# Replacements in an antibody Fv against a rhodanese-related sulfurtransferase

The target, a sulfurtransferase from Thermoactinomycetaceae: MSEQGGIHRISAHSFAEKYSRGKLENALLLDVREPREWEVYHLDGTTLIPLHILPGMLDHLDPEQPVYVFCAHGIRSLQAVQWLYECGYRQVFHVDGGLAEVMLYLEGRGGRGEI

The starting Fv: VH: QVQLVQSGAEVKKPGASVKVSCKASGYTSTGRLVNWMRQAPGQGLEWMGWIAILSDKATYADKFQGRVTFTLDTSISTAYMELSRLRSDDTAVYYCARILSPDGGSFISYWGQGTLVTVSS VL: DVVMTQSPLSLPVTLGQPASISCRSSQSPLDEYSEIYVHWYLQKPGQSPQLLIYLTSNRASGVPDRFSGSGSGTDFTLKISRVEAEDVGVYYCMQLTQYSLTFGQGTKLEIK

Computed backbone of the complex, before any changes:
Amino acid sequence: MSEQGGIHRISAHSFAEKYSRGKLENALLLDVREPREWEVYHLDGTTLIPLHILPGMLDHLDPEQPVYVFCAHGIRSLQAVQWLYECGYRQVFHVDGGLAEVMLYLEGRGGRGEI
Amino acid sequence: QVQLVQSGAEVKKPGASVKVSCKASGYTSTGRLVNWMRQAPGQGLEWMGWIAILSDKATYADKFQGRVTFTLDTSISTAYMELSRLRSDDTAVYYCARILSPDGGSFISYWGQGTLVTVSS
Amino acid sequence: DVVMTQSPLSLPVTLGQPASISCRSSQSPLDEYSEIYVHWYLQKPGQSPQLLIYLTSNRASGVPDRFSGSGSGTDFTLKISRVEAEDVGVYYCMQLTQYSLTFGQGTKLEIK
């Protein structure tokens, strides 16, 4: 199982850069927030699977495909990453800081923020 | 497309063990959870736990911890549930299932046909 | 552990009339942004269960539009707008968590 220092992590800044440059096209961008949060705002090209229904949705996850997991602030997504590791997934990356931090970098790029 | 076929009915004495098989046909699943449920005569559905196909790691419901073991033989697409130290109140139909699977933009479930296990002296 | 409580447990219905089944979760949402999701299964006589409703309100593949689900917080409802003879069976609500799965007690729907 992954340890805190051994789990795959990416900073919100690095994730935002890869996203805006189209460097994540071969990856699944997994949003584990709730539908009400998604309805307010979400990133294009992401897939919504709320954390607690993830066990029923594993048929959607290709273990050979990199998965970037995020939520609003990075708490729920860390639980999801740990659970996916327990299920045998190994190409799973946690987006530290969640969408709250990702959006700061995307919006703070002047005009490039996806308004 | 996915079909789950379980082993046949069994009659056991108290104290014995039973091992039920669940063979998947159609697609080979990746990253799947195989759920096990049971249903005593005239009773509701009771979740026993699941096993993750990729890691071989099982999660057991508290009631069954210590008496049930889930295993896999991925070479023949088969999951197994073994229940030990059988009691008469373990008489039930046992099901394997994939409870939420994608199907053309929606979802479906796949359940085995059930395996009746009768525990009697 | 989460307990899912269904009401009623026995539901005799006249053909063509509406039916309604309630389900309550013992666990409140974790915070103001969280939601509990309930799934519904039907077990027809002599058959394995089948998925009817997922994520509270979405019909599974092949499920007629006379079935609908709703709810929020801890209270959830399955409705059948016009009961048909093929709707006879036992209805279960279910809540899935990261490490567990819990069914309600079941509601037996019968034609009067």

The site was largely helical. Target I53, P55, L58 and W83 offered nonpolar surface, with D59 and H60 on the heavy-chain side and E34 and R36 on the light-chain side. Binder residues are marked HC or LC, unmarked residues are the target's, and numbering is sequential along each chain. Every structure and outcome here came from prediction rather than measurement.

## HC L100A and S101A

With HC L100A and S101A in CDR-H3, the modelled interface improved greatly over the start. HC A100 still lay against G56, while HC A101 gave up serine's hydrogen bond to D59. HC F107 traded contact with H60 for G56, and LC E35 gained E34. Smaller side chains may have let the loop settle better, though neither replacement was tested alone. The pair became the baseline.

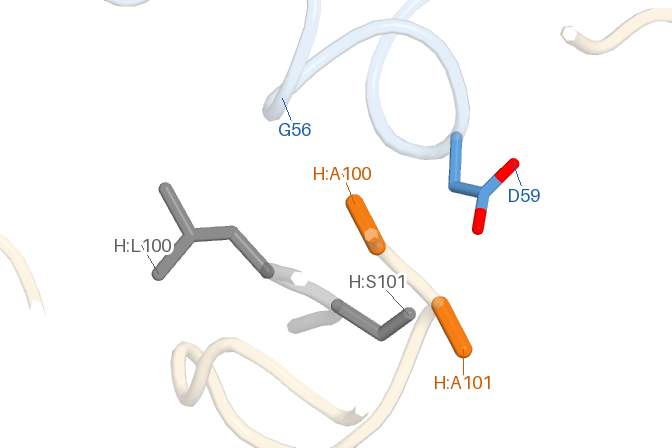
HC L100A and S101A near G56 and D59, with old side chains gray, new ones orange and target residues blue. Dashes in these pictures mark polar contacts in a single prediction; a bond that most other predictions lack is treated as absent in the text.

## HC S55Q

HC S55Q, in CDR-H2, was computed to be strongly unfavorable. Serine had hydrogen-bonded to the E86 backbone and rested against C87; the variant could not be placed reliably. Glutamine was perhaps too long for such a close-range bond.

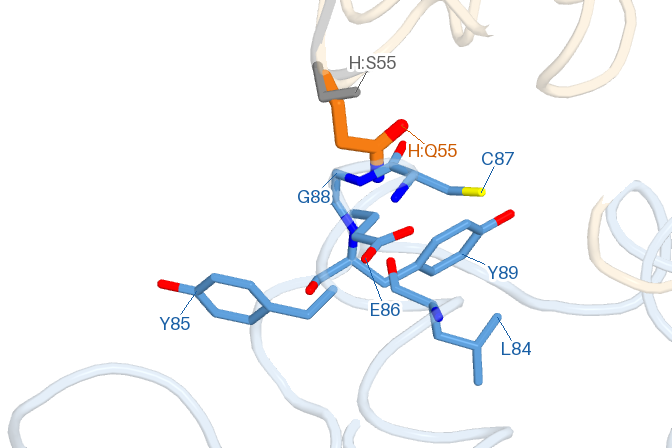
HC S55Q near E86 and C87, overlaid on the baseline pose.

## HC R32K and LC L96D

The modelled interface deteriorated sharply with HC R32K and LC L96D, leaving no dependable pose. The CDR-H1 arginine had touched L58 and formed a salt bridge with D59, while the CDR-L3 leucine had covered P55. Lysine's shorter reach, a carboxylate against nonpolar proline, or both could have been responsible.

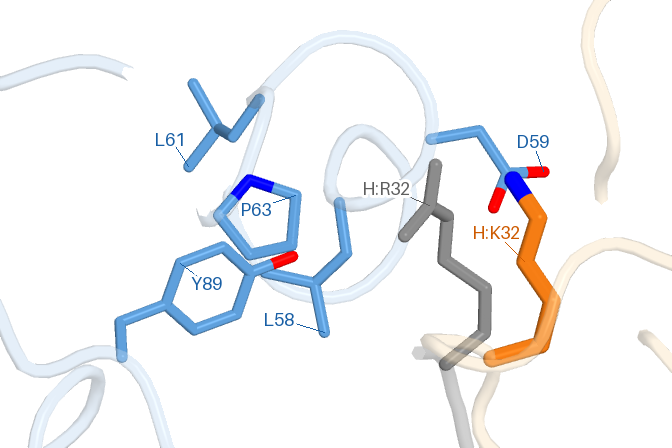
HC R32K near L58 and D59, overlaid on the baseline pose.

## HC R32Y

HC R32Y alone was computed to be highly unfavorable. No clear binding arrangement emerged. Tyrosine could not preserve the salt bridge to D59, and together with the lysine variant, this hinted that arginine's charge and shape both mattered.

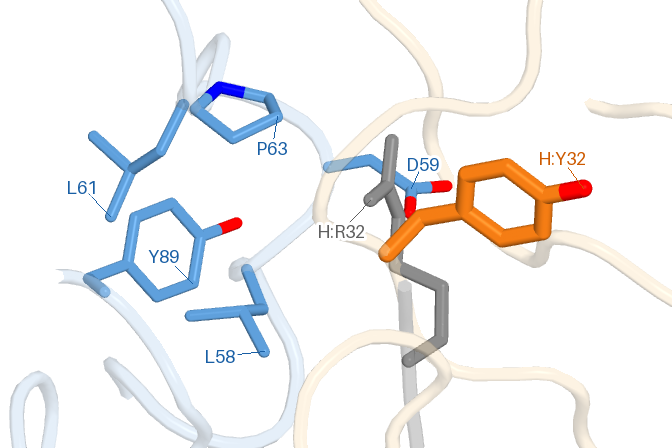
HC R32Y near L58, D59 and Y89.

## HC P102H and LC Y99F

Pairing HC P102H with LC Y99F improved the modelled interface. In CDR-H3, proline's contact with D59 gave way to a hydrogen bond from the histidine's backbone to H60, and HC A101 reached M57. In CDR-L3, LC F99 lost tyrosine's contact with W83, and LC Q98 lost a hydrogen bond to the Q79 backbone. Freeing the backbone from proline may have outweighed those losses. Both replacements were carried forward.

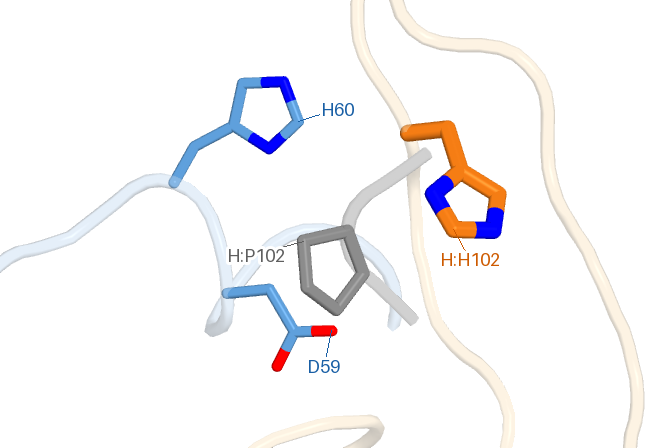
HC P102H beside D59 and H60.

## HC G31K and L54F

HC G31K with L54F was computed to be very unfavorable. The CDR-H1 glycine's backbone had hydrogen-bonded to D59, and the CDR-H2 leucine had nestled against P63, G88 and Y89. Either larger residue might have crowded its neighbors, but the pose was too uncertain to tell.

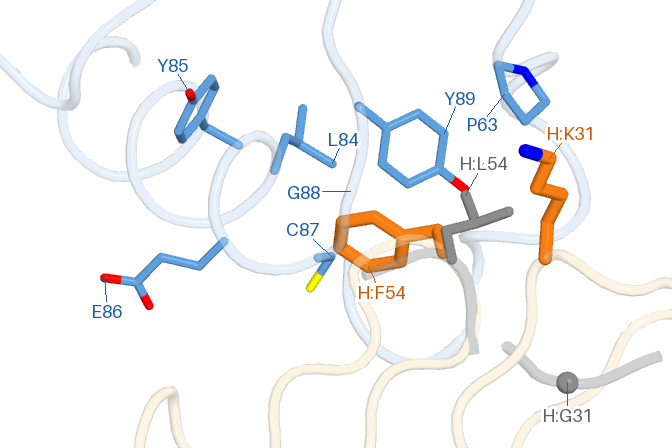
HC L54F and G31K overlaid on the baseline pose, with P63, G88 and Y89.

## HC G31P and LC Y33D

After HC G31P and LC Y33D, the modelled interface deteriorated severely, with no trustworthy placement. Proline may have distorted the backbone that had bonded to D59, while aspartate put a negative charge where the CDR-L1 tyrosine had touched acidic E37. This step could not separate those effects.

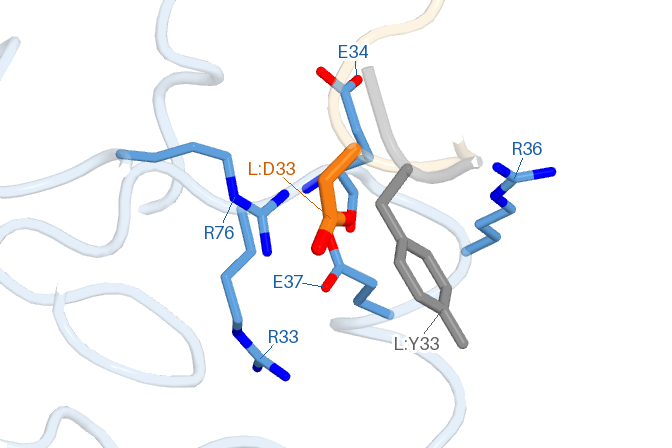
LC Y33D near E37 and R76, overlaid on the baseline pose.

## HC A52L

HC A52L made the modelled interface deteriorate markedly. Leucine kept alanine's contact with C87, but HC L33 lost L58 and W83, and a new salt bridge from HC R98 to D59 did not compensate. Extra bulk in CDR-H2 probably disturbed the neighboring hydrophobic fit.

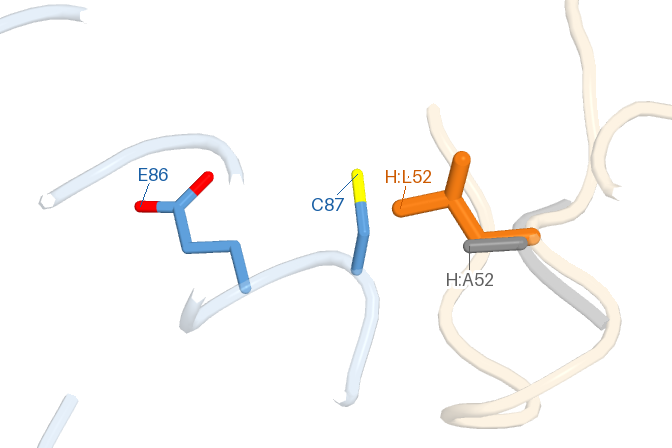
HC A52L beside E86 and C87.

## HC S29K and G105T

Together, HC S29K and G105T were computed to be unfavorable. Lysine only grazed D59, as serine had, and threonine lost glycine's faint contact with M57 and H60. Elsewhere, HC L33 gained P55 and HC A101 gained a backbone hydrogen bond with G56, so the contacts did not readily explain the decline.

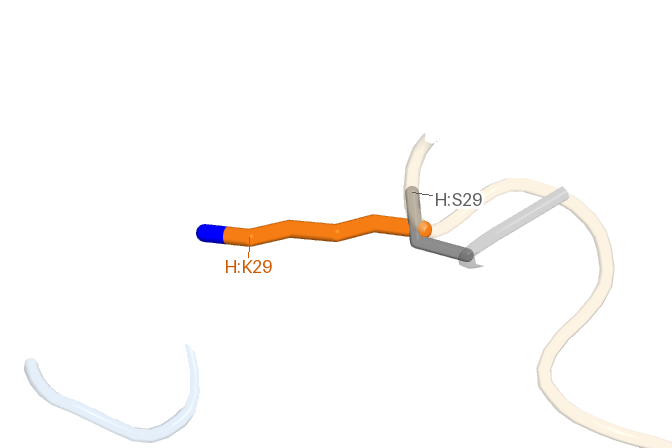
HC S29K, with no target residue close enough to draw.

## LC Y33D

LC Y33D by itself left the modelled interface essentially unchanged and was not kept. Contact shifted from E37 to R76, a reasonable neighbor for aspartate. This tolerance pointed to HC G31P as the likely problem in the earlier pair.

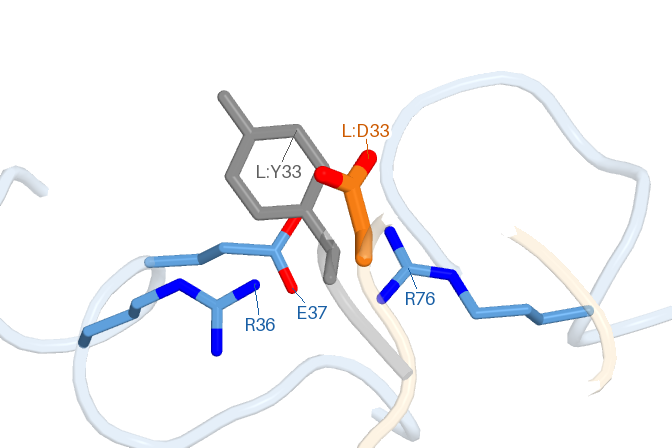
LC Y33D among R36, E37 and R76.

## LC E32D and Y33I

LC E32D with Y33I was computed to be roughly neutral. Glutamate had lacked a stable partner, whereas aspartate's backbone hydrogen-bonded to R36. Isoleucine exchanged tyrosine's packing against E37 for glancing contact with E34, E37 and R76. Gain and loss may have cancelled, and the baseline stood.

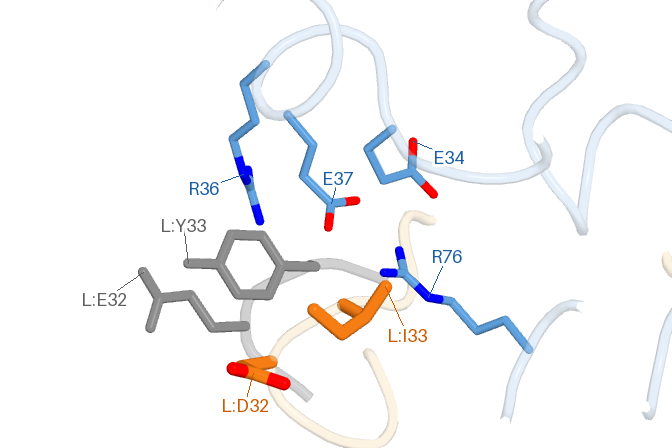
LC E32D and Y33I near E34, R36, E37 and R76.

## HC L54V and LC L96T

The modelled interface deteriorated steeply under HC L54V and LC L96T, and no convincing pose remained. The HC leucine had met P63, G88 and Y89, and the LC leucine P55. Shorter, beta-branched side chains may have fitted poorly at either site.

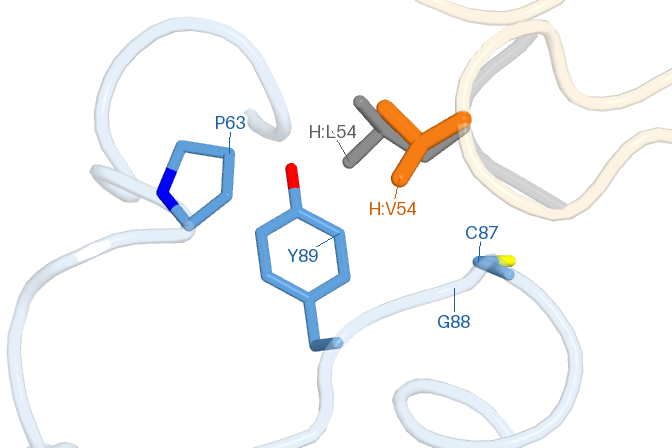
HC L54V near P63, G88 and Y89, overlaid on the baseline pose.

## LC E32W and Y33R

LC E32W plus Y33R was computed to be strongly unfavorable. Of the original pair, only tyrosine had held a steady contact, with E37, and the variant's placement was unresolved. Added bulk and a more positive loop plausibly sat badly near R36 and R76.

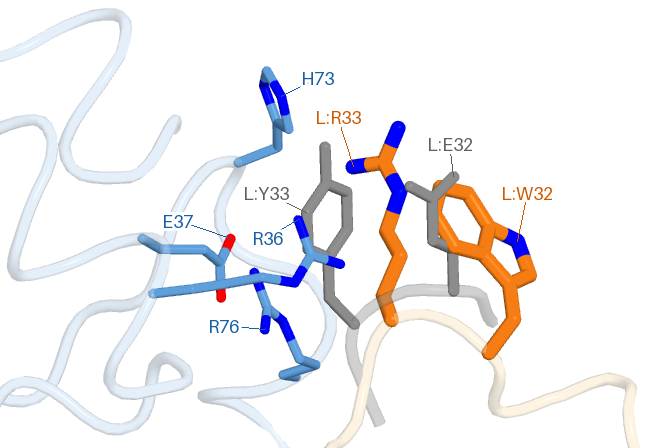
LC E32W and Y33R near R36, E37, H73 and R76.

## LC Q98I

With LC Q98I, the modelled interface improved substantially. Glutamine had touched L51 and W83, its backbone hydrogen-bonding to the latter. Isoleucine kept these interactions, added packing against H52, P55 and Q79, and bonded through its backbone to H52. LC T97 also reached H52, HC L33 met P55, and HC R32 bonded to the L58 backbone. A branched hydrocarbon apparently suited this largely nonpolar patch, and it joined the baseline.

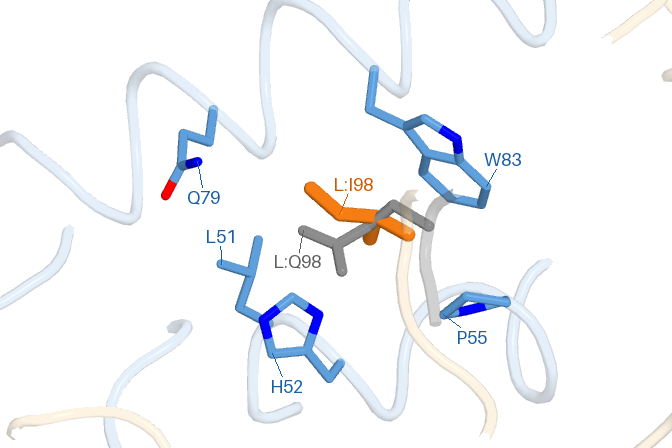
LC Q98I among L51, H52, P55, Q79 and W83.

## LC L96N

LC L96N made little difference to the modelled interface and was not retained. Like leucine, asparagine rested on P55; HC R32 gained packing against D59, while HC F107 lost M57. Polarity alone therefore seemed unlikely to explain the earlier results involving aspartate or threonine here.

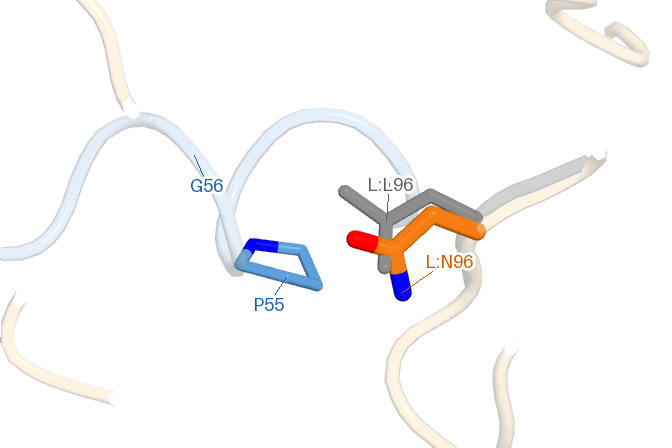
LC L96N beside P55 and G56.

## The resulting design

The best design overall: VH: QVQLVQSGAEVKKPGASVKVSCKASGYTSTGRLVNWMRQAPGQGLEWMGWIAILSDKATYADKFQGRVTFTLDTSISTAYMELSRLRSDDTAVYYCARIAAHDGGSFISYWGQGTLVTVSS VL: DVVMTQSPLSLPVTLGQPASISCRSSQSPLDEYSEIYVHWYLQKPGQSPQLLIYLTSNRASGVPDRFSGSGSGTDFTLKISRVEAEDVGVYYCMQLTIFSLTFGQGTKLEIK

It carried HC L100A, S101A and P102H with LC Q98I and Y99F, and was computed to be far more favorable than the start.

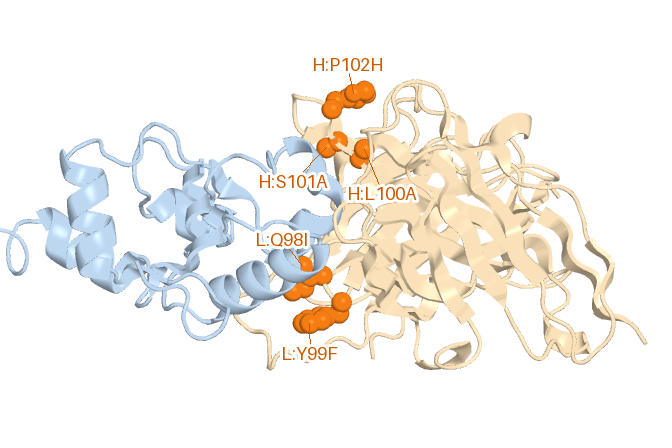
The final complex, with the target pale blue, the binder pale orange and replaced side chains as orange spheres.

## What this target wants

The predictions favored hydrophobic cover for the target's nonpolar surface: isoleucine at LC 98 against L51, P55 and W83, supported by HC L33 and by HC F107 over I53 and M57. In CDR-H3, they favored alanines at HC 100 and 101, tested together, and histidine at HC 102, tested only alongside LC F99.

Around that core, they favored arginine at HC 32 for D59, glycine at HC 31, and small residues at HC 52 and 55 beside C87. Leucine remained the safest choice at HC 54, although it was only changed in pairs. LC E35 and Y37, never varied, engaged R36 and E34.

LC 96 tolerated asparagine, and LC 32 and 33 accepted some changes. The models argued against enlarging the close-fitting CDR-H2 residues, replacing HC R32, putting proline at HC 31, or combining bulk and positive charge near R36 and R76.